# Nanobody design against a bacterial nucleotidyltransferase

Target, a bacterial nucleotidyltransferase: MAGDQPSPLDTASAQVLRELAVRYGVRDIRVFGSRSRGDARPDSDLDLLVRVDYERGVGRRLVRFCLEASRLLGLRVDVVTERSLDPTLHARILREARALP

Starting nanobody (numbered sequentially, not by an antibody scheme): QVQLQESGGGLVQPGGSLTLSCAASGYTSDITFMGWFRQAPGKENEGVAAIRIRKGITTYADSVKGRFTISRDNAKDTVYLRMNSLKPEDTAIYYCASLVFYRKYGEAAEYWGQGTQVTVSS

Co-folded model of the target and the binder:
């Protein structure tokens, strides 16, 4: 029954994120928040849940990923890693998270 | 443009506590996140704790969960990092950072403070 909602992101934007992710060692990108729920406006933030190859020691590289993604997509992009979330918030985000199209 | 000023660092015994603050000034209305990062000798820059301004989501490195708390005073454009149960491994220069998205221009920028030293030693 899941998956009747519109795609959270167009395919061109998803491809931009995939290419950028290779540069920054970012994997398993999923969208959460208003864009995953289908109630986003065109200027809504893009909320991303990701995994990183170098999660321990992740710092400025993830900030640079956010910065570049924001520039390329023209949107505010927020990124969280799964390991950085408390268990309750992680479970809530996982229920709404959707893979890139 | 955003300017960040850290304060609160110092020398403390293992098991002790410190609270760092980071005051943002300038054009702060487009800040998307504020966070704390640390640099120890011989180690890579590590994200410690961050808060997403619009949604209030807080995140923590595994190494500090349960010991550190990030909070924000919206009225003062200031974030705090309360550090309890400090360990020698927490010794580092702590930097405040922010990310800003300027919607009108489609531009993003990162801003970093100058850093504040935290030293935990017996």
């Amino acid at each position: 029954m899941a998956g009747d909602q519109p795609s959270p992101l167009d395919t061109a934007s998803a491809q931009v994120l995939r290419e950028l992710a290779v540069r920054y060692g970012v994997r398993d990108i999923r969208v959460f928040g208003s864009r995953s729920r289908g109630d986003a406006r065109p200027d809504s933030d893009l909320d991303l849940l990701v995994r990183v190859d170098y999660e321990r020691g992740v710092g400025r590289r993830l900030v640079r990923f956010c910065l570049e993604a924001s520039r390329l997509l023209g949107l505010r992009v927020d990124v969280v890693t799964e390991r950085s979330l408390d268990p309750t918030l992680h479970a809530r985000i996982l229920r709404e998270a959707r893979a890139l199209p | 443009q955003v300017q960040l000023q850290e304060s609160g660092g110092g020398l403390v015994q293992p098991g002790g506590s410190l609270t760092l603050s980071c005051a943002a000034s300038g054009y702060t209305s487009d800040i998307t996140f504020m966070g704390w990062f640390r640099q120890a000798p011989g180690k890579e820059n590590e994200g410690v704790a961050a808060i997403r301004i619009r949604k209030g989501i807080t995140t923590y490195a595994d190494s500090v969960k349960g010991r550190f708390t990030i909070s924000r005073d919206n009225a003062k454009d200031t974030v705090y990092l309360r550090m309890n149960s400090l360990k020698p491994e927490d010794t580092a220069i702590y930097y405040c950072a922010s990310l800003v998205f300027y919607r009108k221009y489609g531009e993003a920028a990162e801003y970093w403070g100058q850093g504040t030293q935290v030293t935990v030693s017996s």

All structures and binding effects described here were computed, and none was measured in an experiment.

## 1. T32D, K55D, T59Y, E110W

With these four edits, predicted binding was much weaker than for the starting template. The variant had no reliable pose, so only the old contacts offered clues. Binder Lys55 had formed salt bridges with target Asp45 and Asp47, which an aspartate would probably repel. Trp110 also removed the charge that had paired with target Arg60 and Arg64.

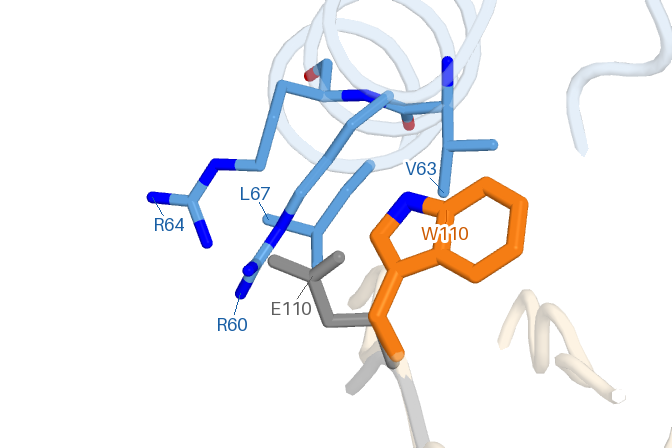
E110W is overlaid on the template's pose near target Arg60, Val63, Arg64 and Leu67, with the old side chain gray, the new one orange and target residues blue. Here and below, any dashes link polar atoms that lie close in one sampled model; a bond that most other predictions lack is treated as absent in the text.

## 2. K55L, G106L

This pair gave a poorer predicted binder. In CDR2, Leu55 packed against target Phe32 and Asp78 but gave up the lysine's salt bridges, while Leu106 only grazed target Gly74. Binder Arg54 and Arg103 picked up salt bridges to target Asp47 and Asp45, respectively. Even so, a purely nonpolar side chain may have been a poor match for this acidic patch.

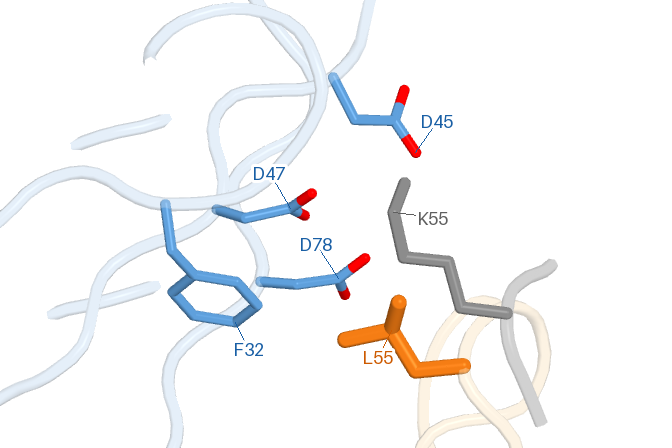
K55L is shown with target Phe32, Asp45, Asp47 and Asp78.

## 3. K55Q, I57T, R103F, A108I

The combination was expected to reduce affinity sharply, and its placement was uncertain. It removed positive charges beside the target's aspartates and shortened binder Ile57, which had rested on target Phe32 and Leu89. It also enlarged Ala108 next to target Leu67. Any of these could have contributed.

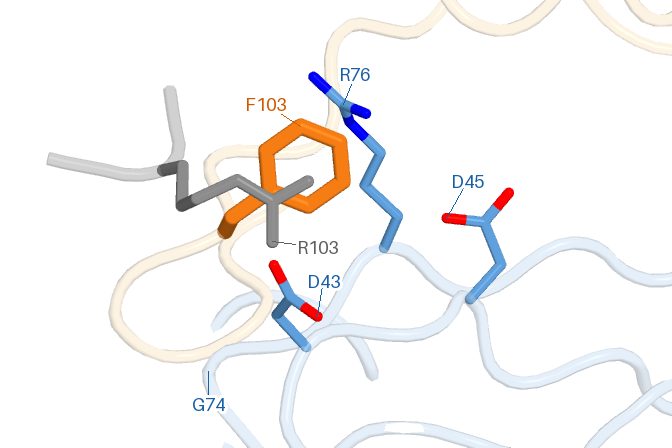
R103F is overlaid on the template's pose near target Asp43, Asp45 and Arg76.

## 4. R52V, L99V, R103W, E110W

Predicted binding was far weaker here, with no dependable pose. Binder Arg52 had hydrogen-bonded to the backbone of target Val79, which a valine side chain cannot do. Val99 may have been too short to reach target Cys66 and Leu67 as leucine had, and both tryptophans added bulk in place of charge.

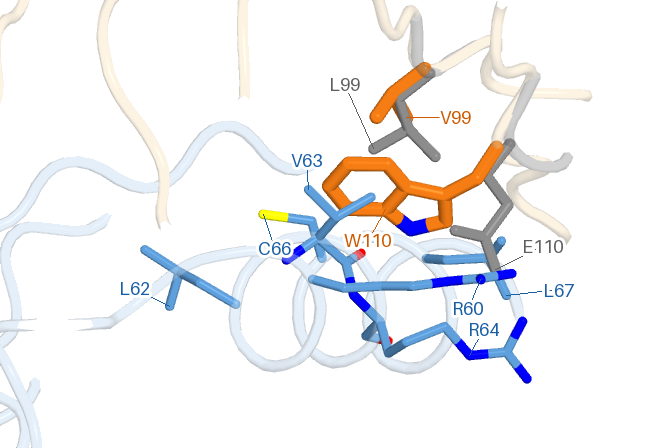
E110W and L99V are overlaid on the template's pose near target Arg60, Val63, Cys66 and Leu67.

## 5. T32N, F33I, R54Y, R103N

These edits produced a much poorer predicted binder whose orientation remained unresolved. In the template, binder Phe33 had packed against target Val63, Arg54 had paired with target Asp45, and Arg103 had bonded to the backbone of target Asp43. Removing both arginines plausibly left that acidic loop short of partners.

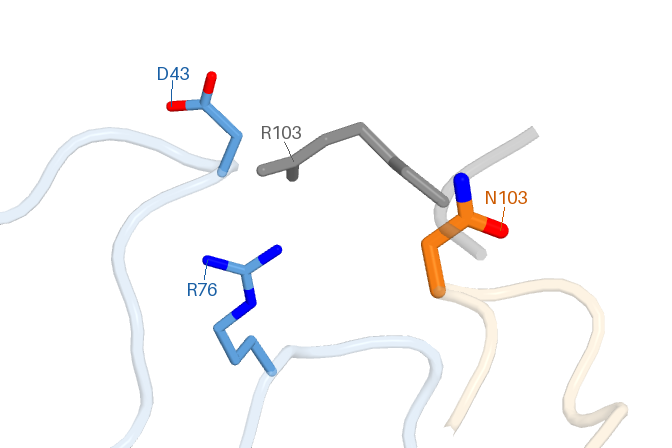
R103N is shown with target Asp43 and Arg76.

## 6. R103Y, E110L

Together, these CDR3 edits were expected to reduce affinity. Tyr103 still touched target Asp43 but lost the hydrogen bond to its backbone. Leu110 exchanged salt bridges with target Arg60 and Arg64 for packing against Val63, and binder Ala108 lost its packing on target Leu67. The effects of the two edits could not be separated.

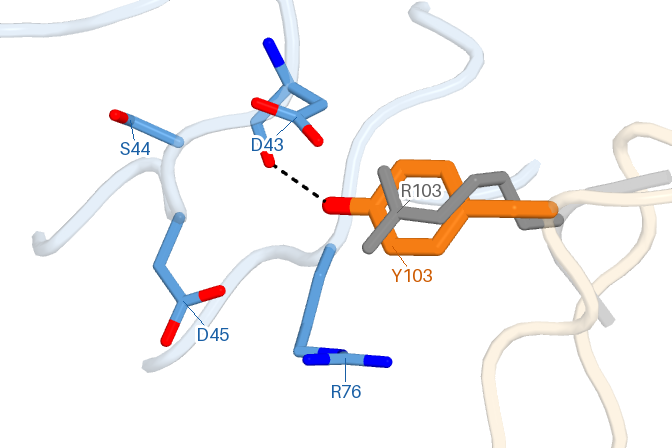
R103Y is shown with target Asp43, Asp45 and Arg76.

## 7. I57T, T59I, F101W, E110D

Predicted binding became much weaker, and the variant could not be placed reliably. Binder Phe101 had lain against target Ser70, Gly74, Leu75 and Arg76, where a larger ring might have fitted badly. Thr57 offered less hydrophobic surface than isoleucine, and Asp110 kept the charge with a shorter reach.

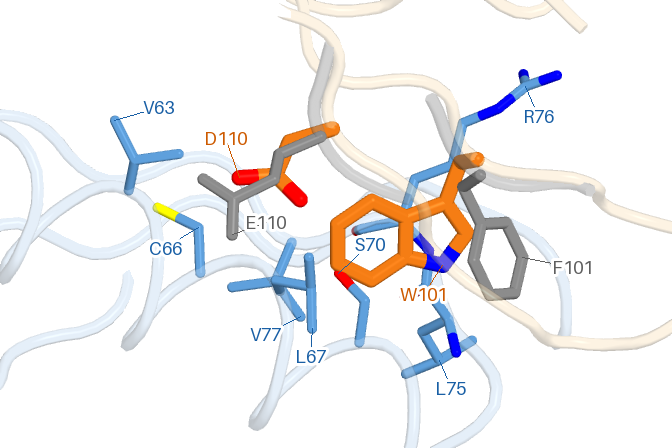
F101W and E110D are overlaid on the template's pose near target Val63, Leu67, Ser70 and Arg76.

## 8. R52V, F101V, R103F, A108V

This set was expected to reduce affinity greatly and yielded no trustworthy complex. It stripped the hydrogen-bonding side chains from binder positions 52 and 103. Valine at 101 probably also covered less of the target's Gly74–Arg76 loop than the aromatic ring had.

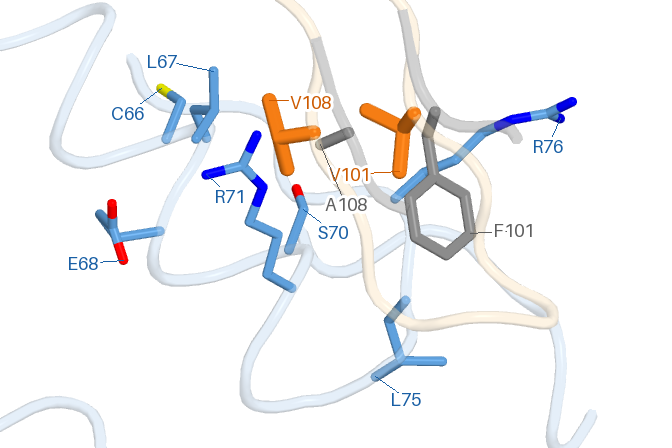
F101V and A108V are overlaid on the template's pose near target Leu67, Ser70, Arg71 and Arg76.

## 9. T32I, T58L

With this pair, predicted binding was stronger, and the variant became the template. In CDR1, Ile32 kept the threonine's packing against target Arg76 and extended it to Asp78, while binder Arg52 gained a salt bridge to that aspartate. Leu58 only brushed target Ser84 and Leu85. The contacts pointed to Ile32, whose nonpolar side chain could cover the carbon portions of charged residues, but neither edit was tested alone.

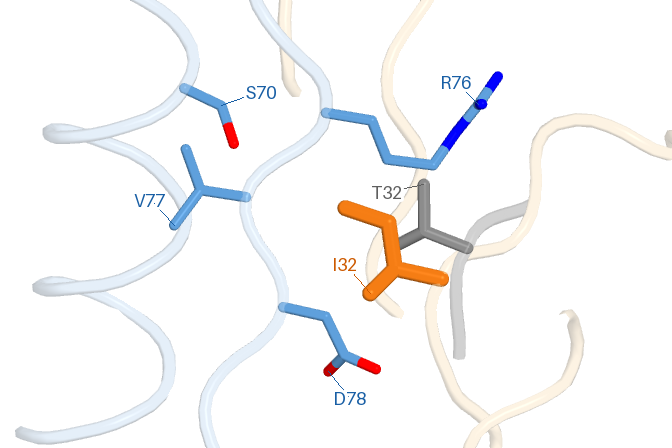
T32I is shown with target Arg76, Val77 and Asp78.

## 10. R52N, K55H, A109E, E110L

These edits were expected to enhance affinity, and all four were carried into the new template. In CDR2, Asn52 replaced a salt bridge to target Asp78 with a hydrogen bond, and binder Arg54 took over the salt bridge. His55 packed against target Phe32 while hydrogen-bonding to Asp47, combining the nonpolar contact seen in variant 2 with a polar one.

In CDR3, Glu109 formed a salt bridge with target Arg71. Leu110 again traded its predecessor's salt bridges for packing on target Val63, but this time framework Glu44 paired with target Arg60. The new contacts apparently outweighed the losses, which included those of binder Thr59 and Tyr60 with target Ser84. No single edit could be credited.

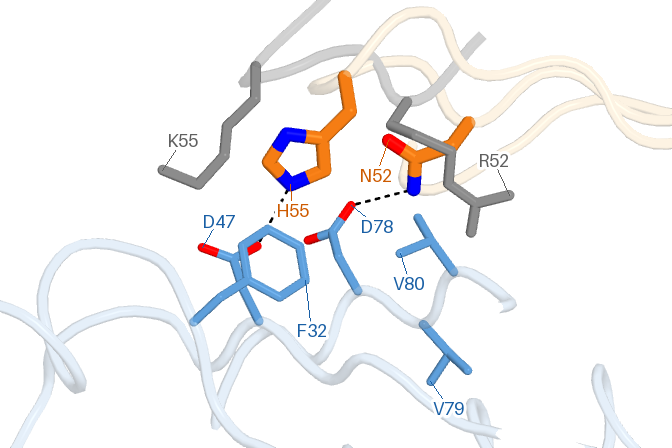
R52N and K55H are shown with target Phe32, Asp47, Asp78 and Val80.

## 11. I31L, L58V

Predicted binding was essentially unchanged, and the template was kept. Binder residue 31 bonded to target Arg76 through its backbone, which leucine preserved. Residue 58 stayed at the fringe of target Ser84. Both positions seemed to tolerate a conservative swap.

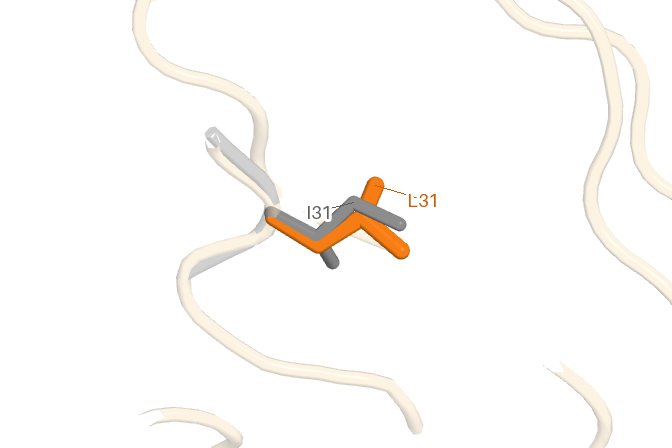
I31L is shown with no target residue close enough to be drawn.

## 12. R54Y, H55R, I57Y, E107V

The result was a far poorer predicted binder with no settled pose. Binder Arg54 had bridged target Asp45, Asp47 and Asp78, and a new arginine at 55 did not rescue the variant. Tyr57 may have crowded the isoleucine's site against target Val80, Leu85 and His90, while Val107 removed a charged partner for target Arg71.

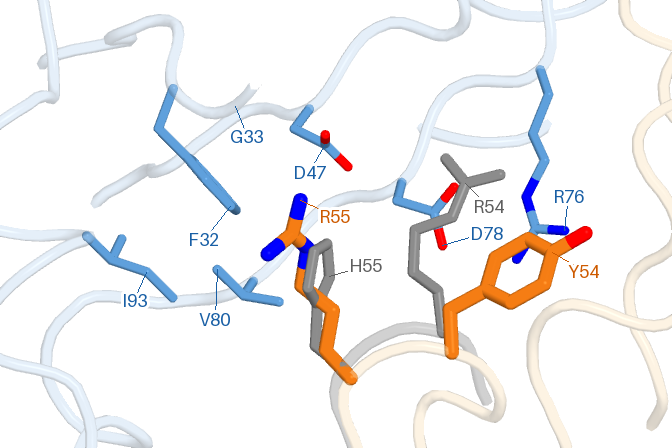
R54Y and H55R are overlaid on the template's pose near target Phe32, Asp47, Arg76 and Asp78.

## 13. R103T, E107R

Predicted binding was weaker with this pair. Binder Arg103 had paired with target Asp45, and Glu107 with target Arg71, but neither replacement held a stable contact. Binder Asp30 also lost its salt bridge to target Arg76. Reduced charge complementarity was the likely cause.

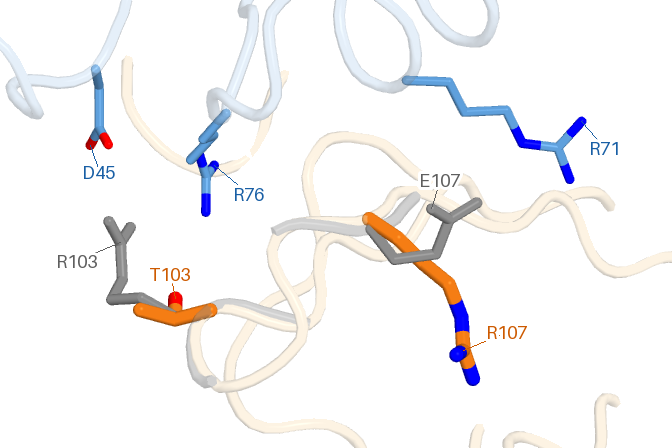
R103T and E107R are shown with target Asp45, Arg71 and Arg76.

## 14. N52R, R103Q, E107D, E109D

These changes were expected to reduce affinity substantially. Arg52 regained its bonds to target Asp78 and Val79, but binder Arg54 lost Asp78, suggesting that the arginines competed. Gln103 gave up the salt bridge to target Asp45. Both new aspartates still paired with target Arg71, whereas binder Asp30 and Glu44 lost their salt bridges to target Arg76 and Arg60.

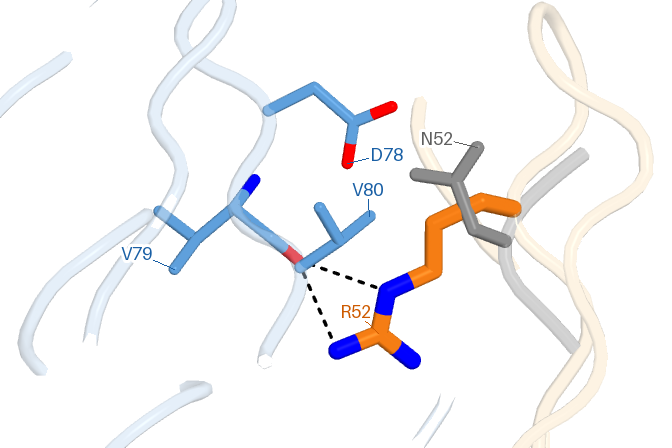
N52R is shown with target Asp78, Val79 and Val80.

## 15. I32V, R54Q, I57M, L99A

This variant was a much poorer predicted binder, and its pose was unreliable. Gln54 lacked the charge that had engaged the target's aspartate cluster. Val32 and Ala99 shortened side chains that had packed against the target, the latter on Cys66 and Leu67, so lost packing may have added to the damage.

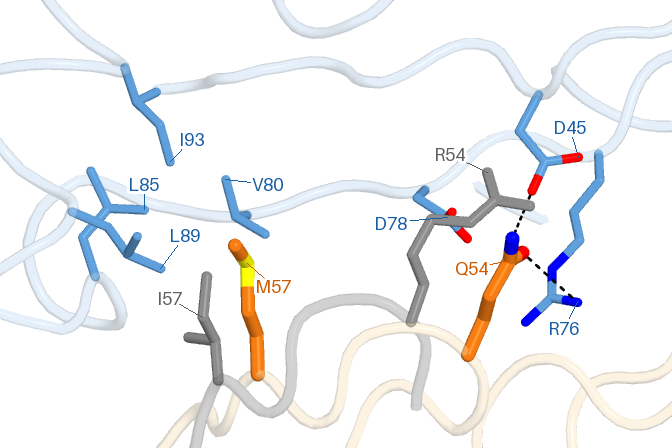
R54Q and I57M are shown with target Asp45, Asp78, Val80 and Leu85.

## 16. F101W, A108M

The two edits made predicted binding weaker. Trp101 kept target Leu75 and Arg76 but lost Gly74. Met108 packed against target Cys66, Leu67 and Ser70, replacing the alanine's backbone hydrogen bond to Arg71. Elsewhere, binder Ile31, Ile32 and Phe37 lost contacts with target Arg76, Asp78 and Val63, respectively. The extra bulk may have shifted the nanobody.

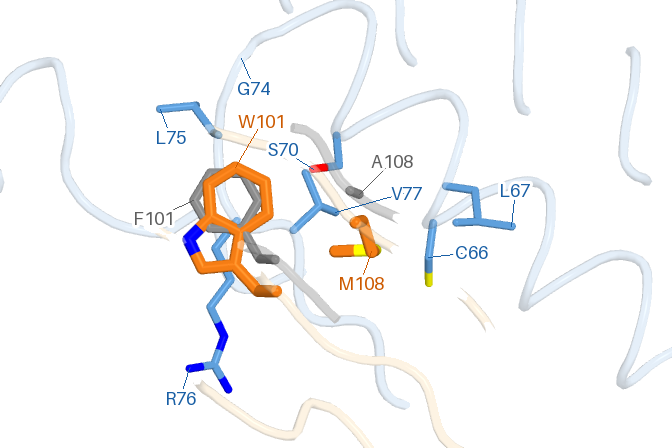
F101W and A108M are shown with target Cys66, Leu67, Ser70, Leu75 and Arg76.

## 17. D30Y, I32L, R54V, L110Y

A large reduction in affinity was expected from this set, which gave no credible pose. Tyr30 removed the charge paired with target Arg76, and Val54 removed the one facing the target's aspartates. Every variant that replaced binder Arg54 had lacked a reliable pose, although each carried other edits too.

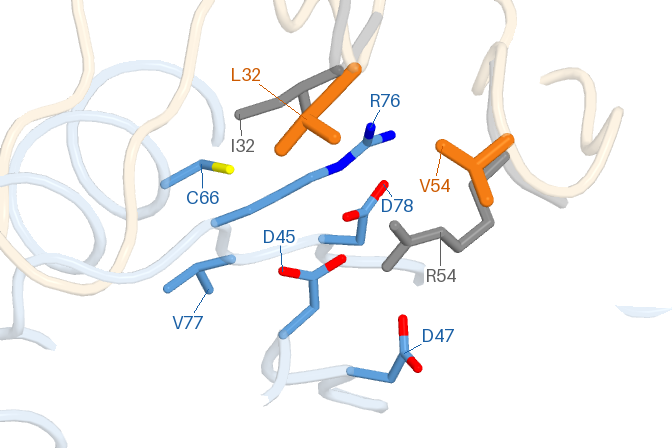
R54V and I32L are overlaid on the template's pose near target Asp45, Asp47, Arg76 and Asp78.

## 18. A108Y, E109R

This pair gave a much poorer predicted binder. Tyr108 packed against target Cys66, Leu67 and Ser70 and bonded to the Val77 backbone. However, binder Ile31, Ile32 and Phe37 lost the same contacts as in variant 16, again suggesting that bulk at 108 displaced the nanobody. Arg109 lost the glutamate's salt bridge to target Arg71 and found no lasting partner.

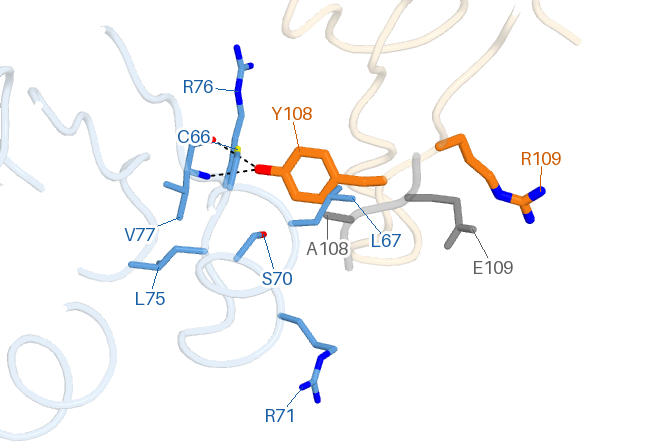
A108Y and E109R are shown with target Leu67, Ser70, Arg71 and Val77.

## 19. D30S, F33W, Y105T, E109Y

These edits were expected to reduce affinity. Ser30 lost target Arg76, and Tyr109 only skimmed target Leu67 and Arg71. Trp33 kept the packing on target Val63, while position 105 had no stable contact before or after. The missing salt bridges from binder positions 30 and 109 were the simplest explanation.

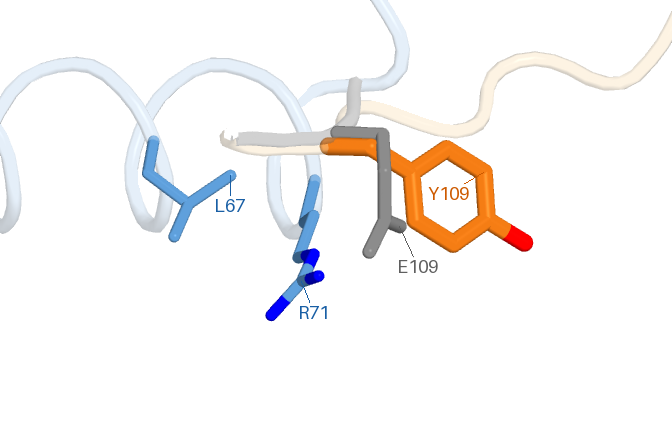
E109Y is shown with target Leu67 and Arg71.

## Final design

Variant 10 was the best overall, carrying T32I, R52N, K55H, T58L, A109E and E110L. Its predicted binding was much stronger than that of the starting nanobody, and its interface was modelled with confidence.

Final sequence: QVQLQESGGGLVQPGGSLTLSCAASGYTSDIIFMGWFRQAPGKENEGVAAINIRHGILTYADSVKGRFTISRDNAKDTVYLRMNSLKPEDTAIYYCASLVFYRKYGEAELYWGQGTQVTVSS

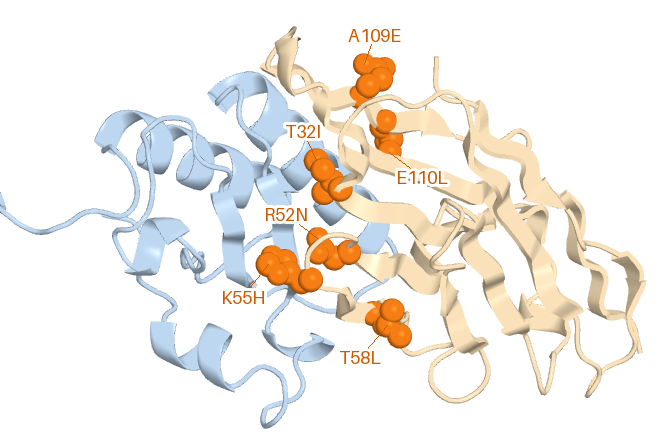
The whole final complex is shown with the target pale blue, the binder pale orange and the side chains that differ from the start as orange spheres.

## What the predictions favored

Because edits always came in groups, these preferences were inferred from combinations. The predictions favored charges matched to each patch of the target. Binder Arg54 and Arg103 served the acidic patch of target Asp45, Asp47 and Asp78, supported by the smaller polar Asn52 and His55. The target's arginines were met by acidic binder residues: Asp30 for Arg76, Glu44 for Arg60, and Glu107 and Glu109 for Arg71.

Between these charges, the predictions favored well-fitted hydrophobic side chains. Binder Phe33, Phe37 and Leu110 covered target Val63, and Leu99 covered Cys66 and Leu67. Binder Ile32 and Phe101 lay against target Arg76, and Ile57 against Val80 and Leu85.

The changes to avoid were removing or reversing those charges, shrinking binder Ile57 or Leu99, resizing Phe101 and enlarging Ala108. Large side chains at 108 gained local contacts, but those variants lost others elsewhere and were poorer predicted binders.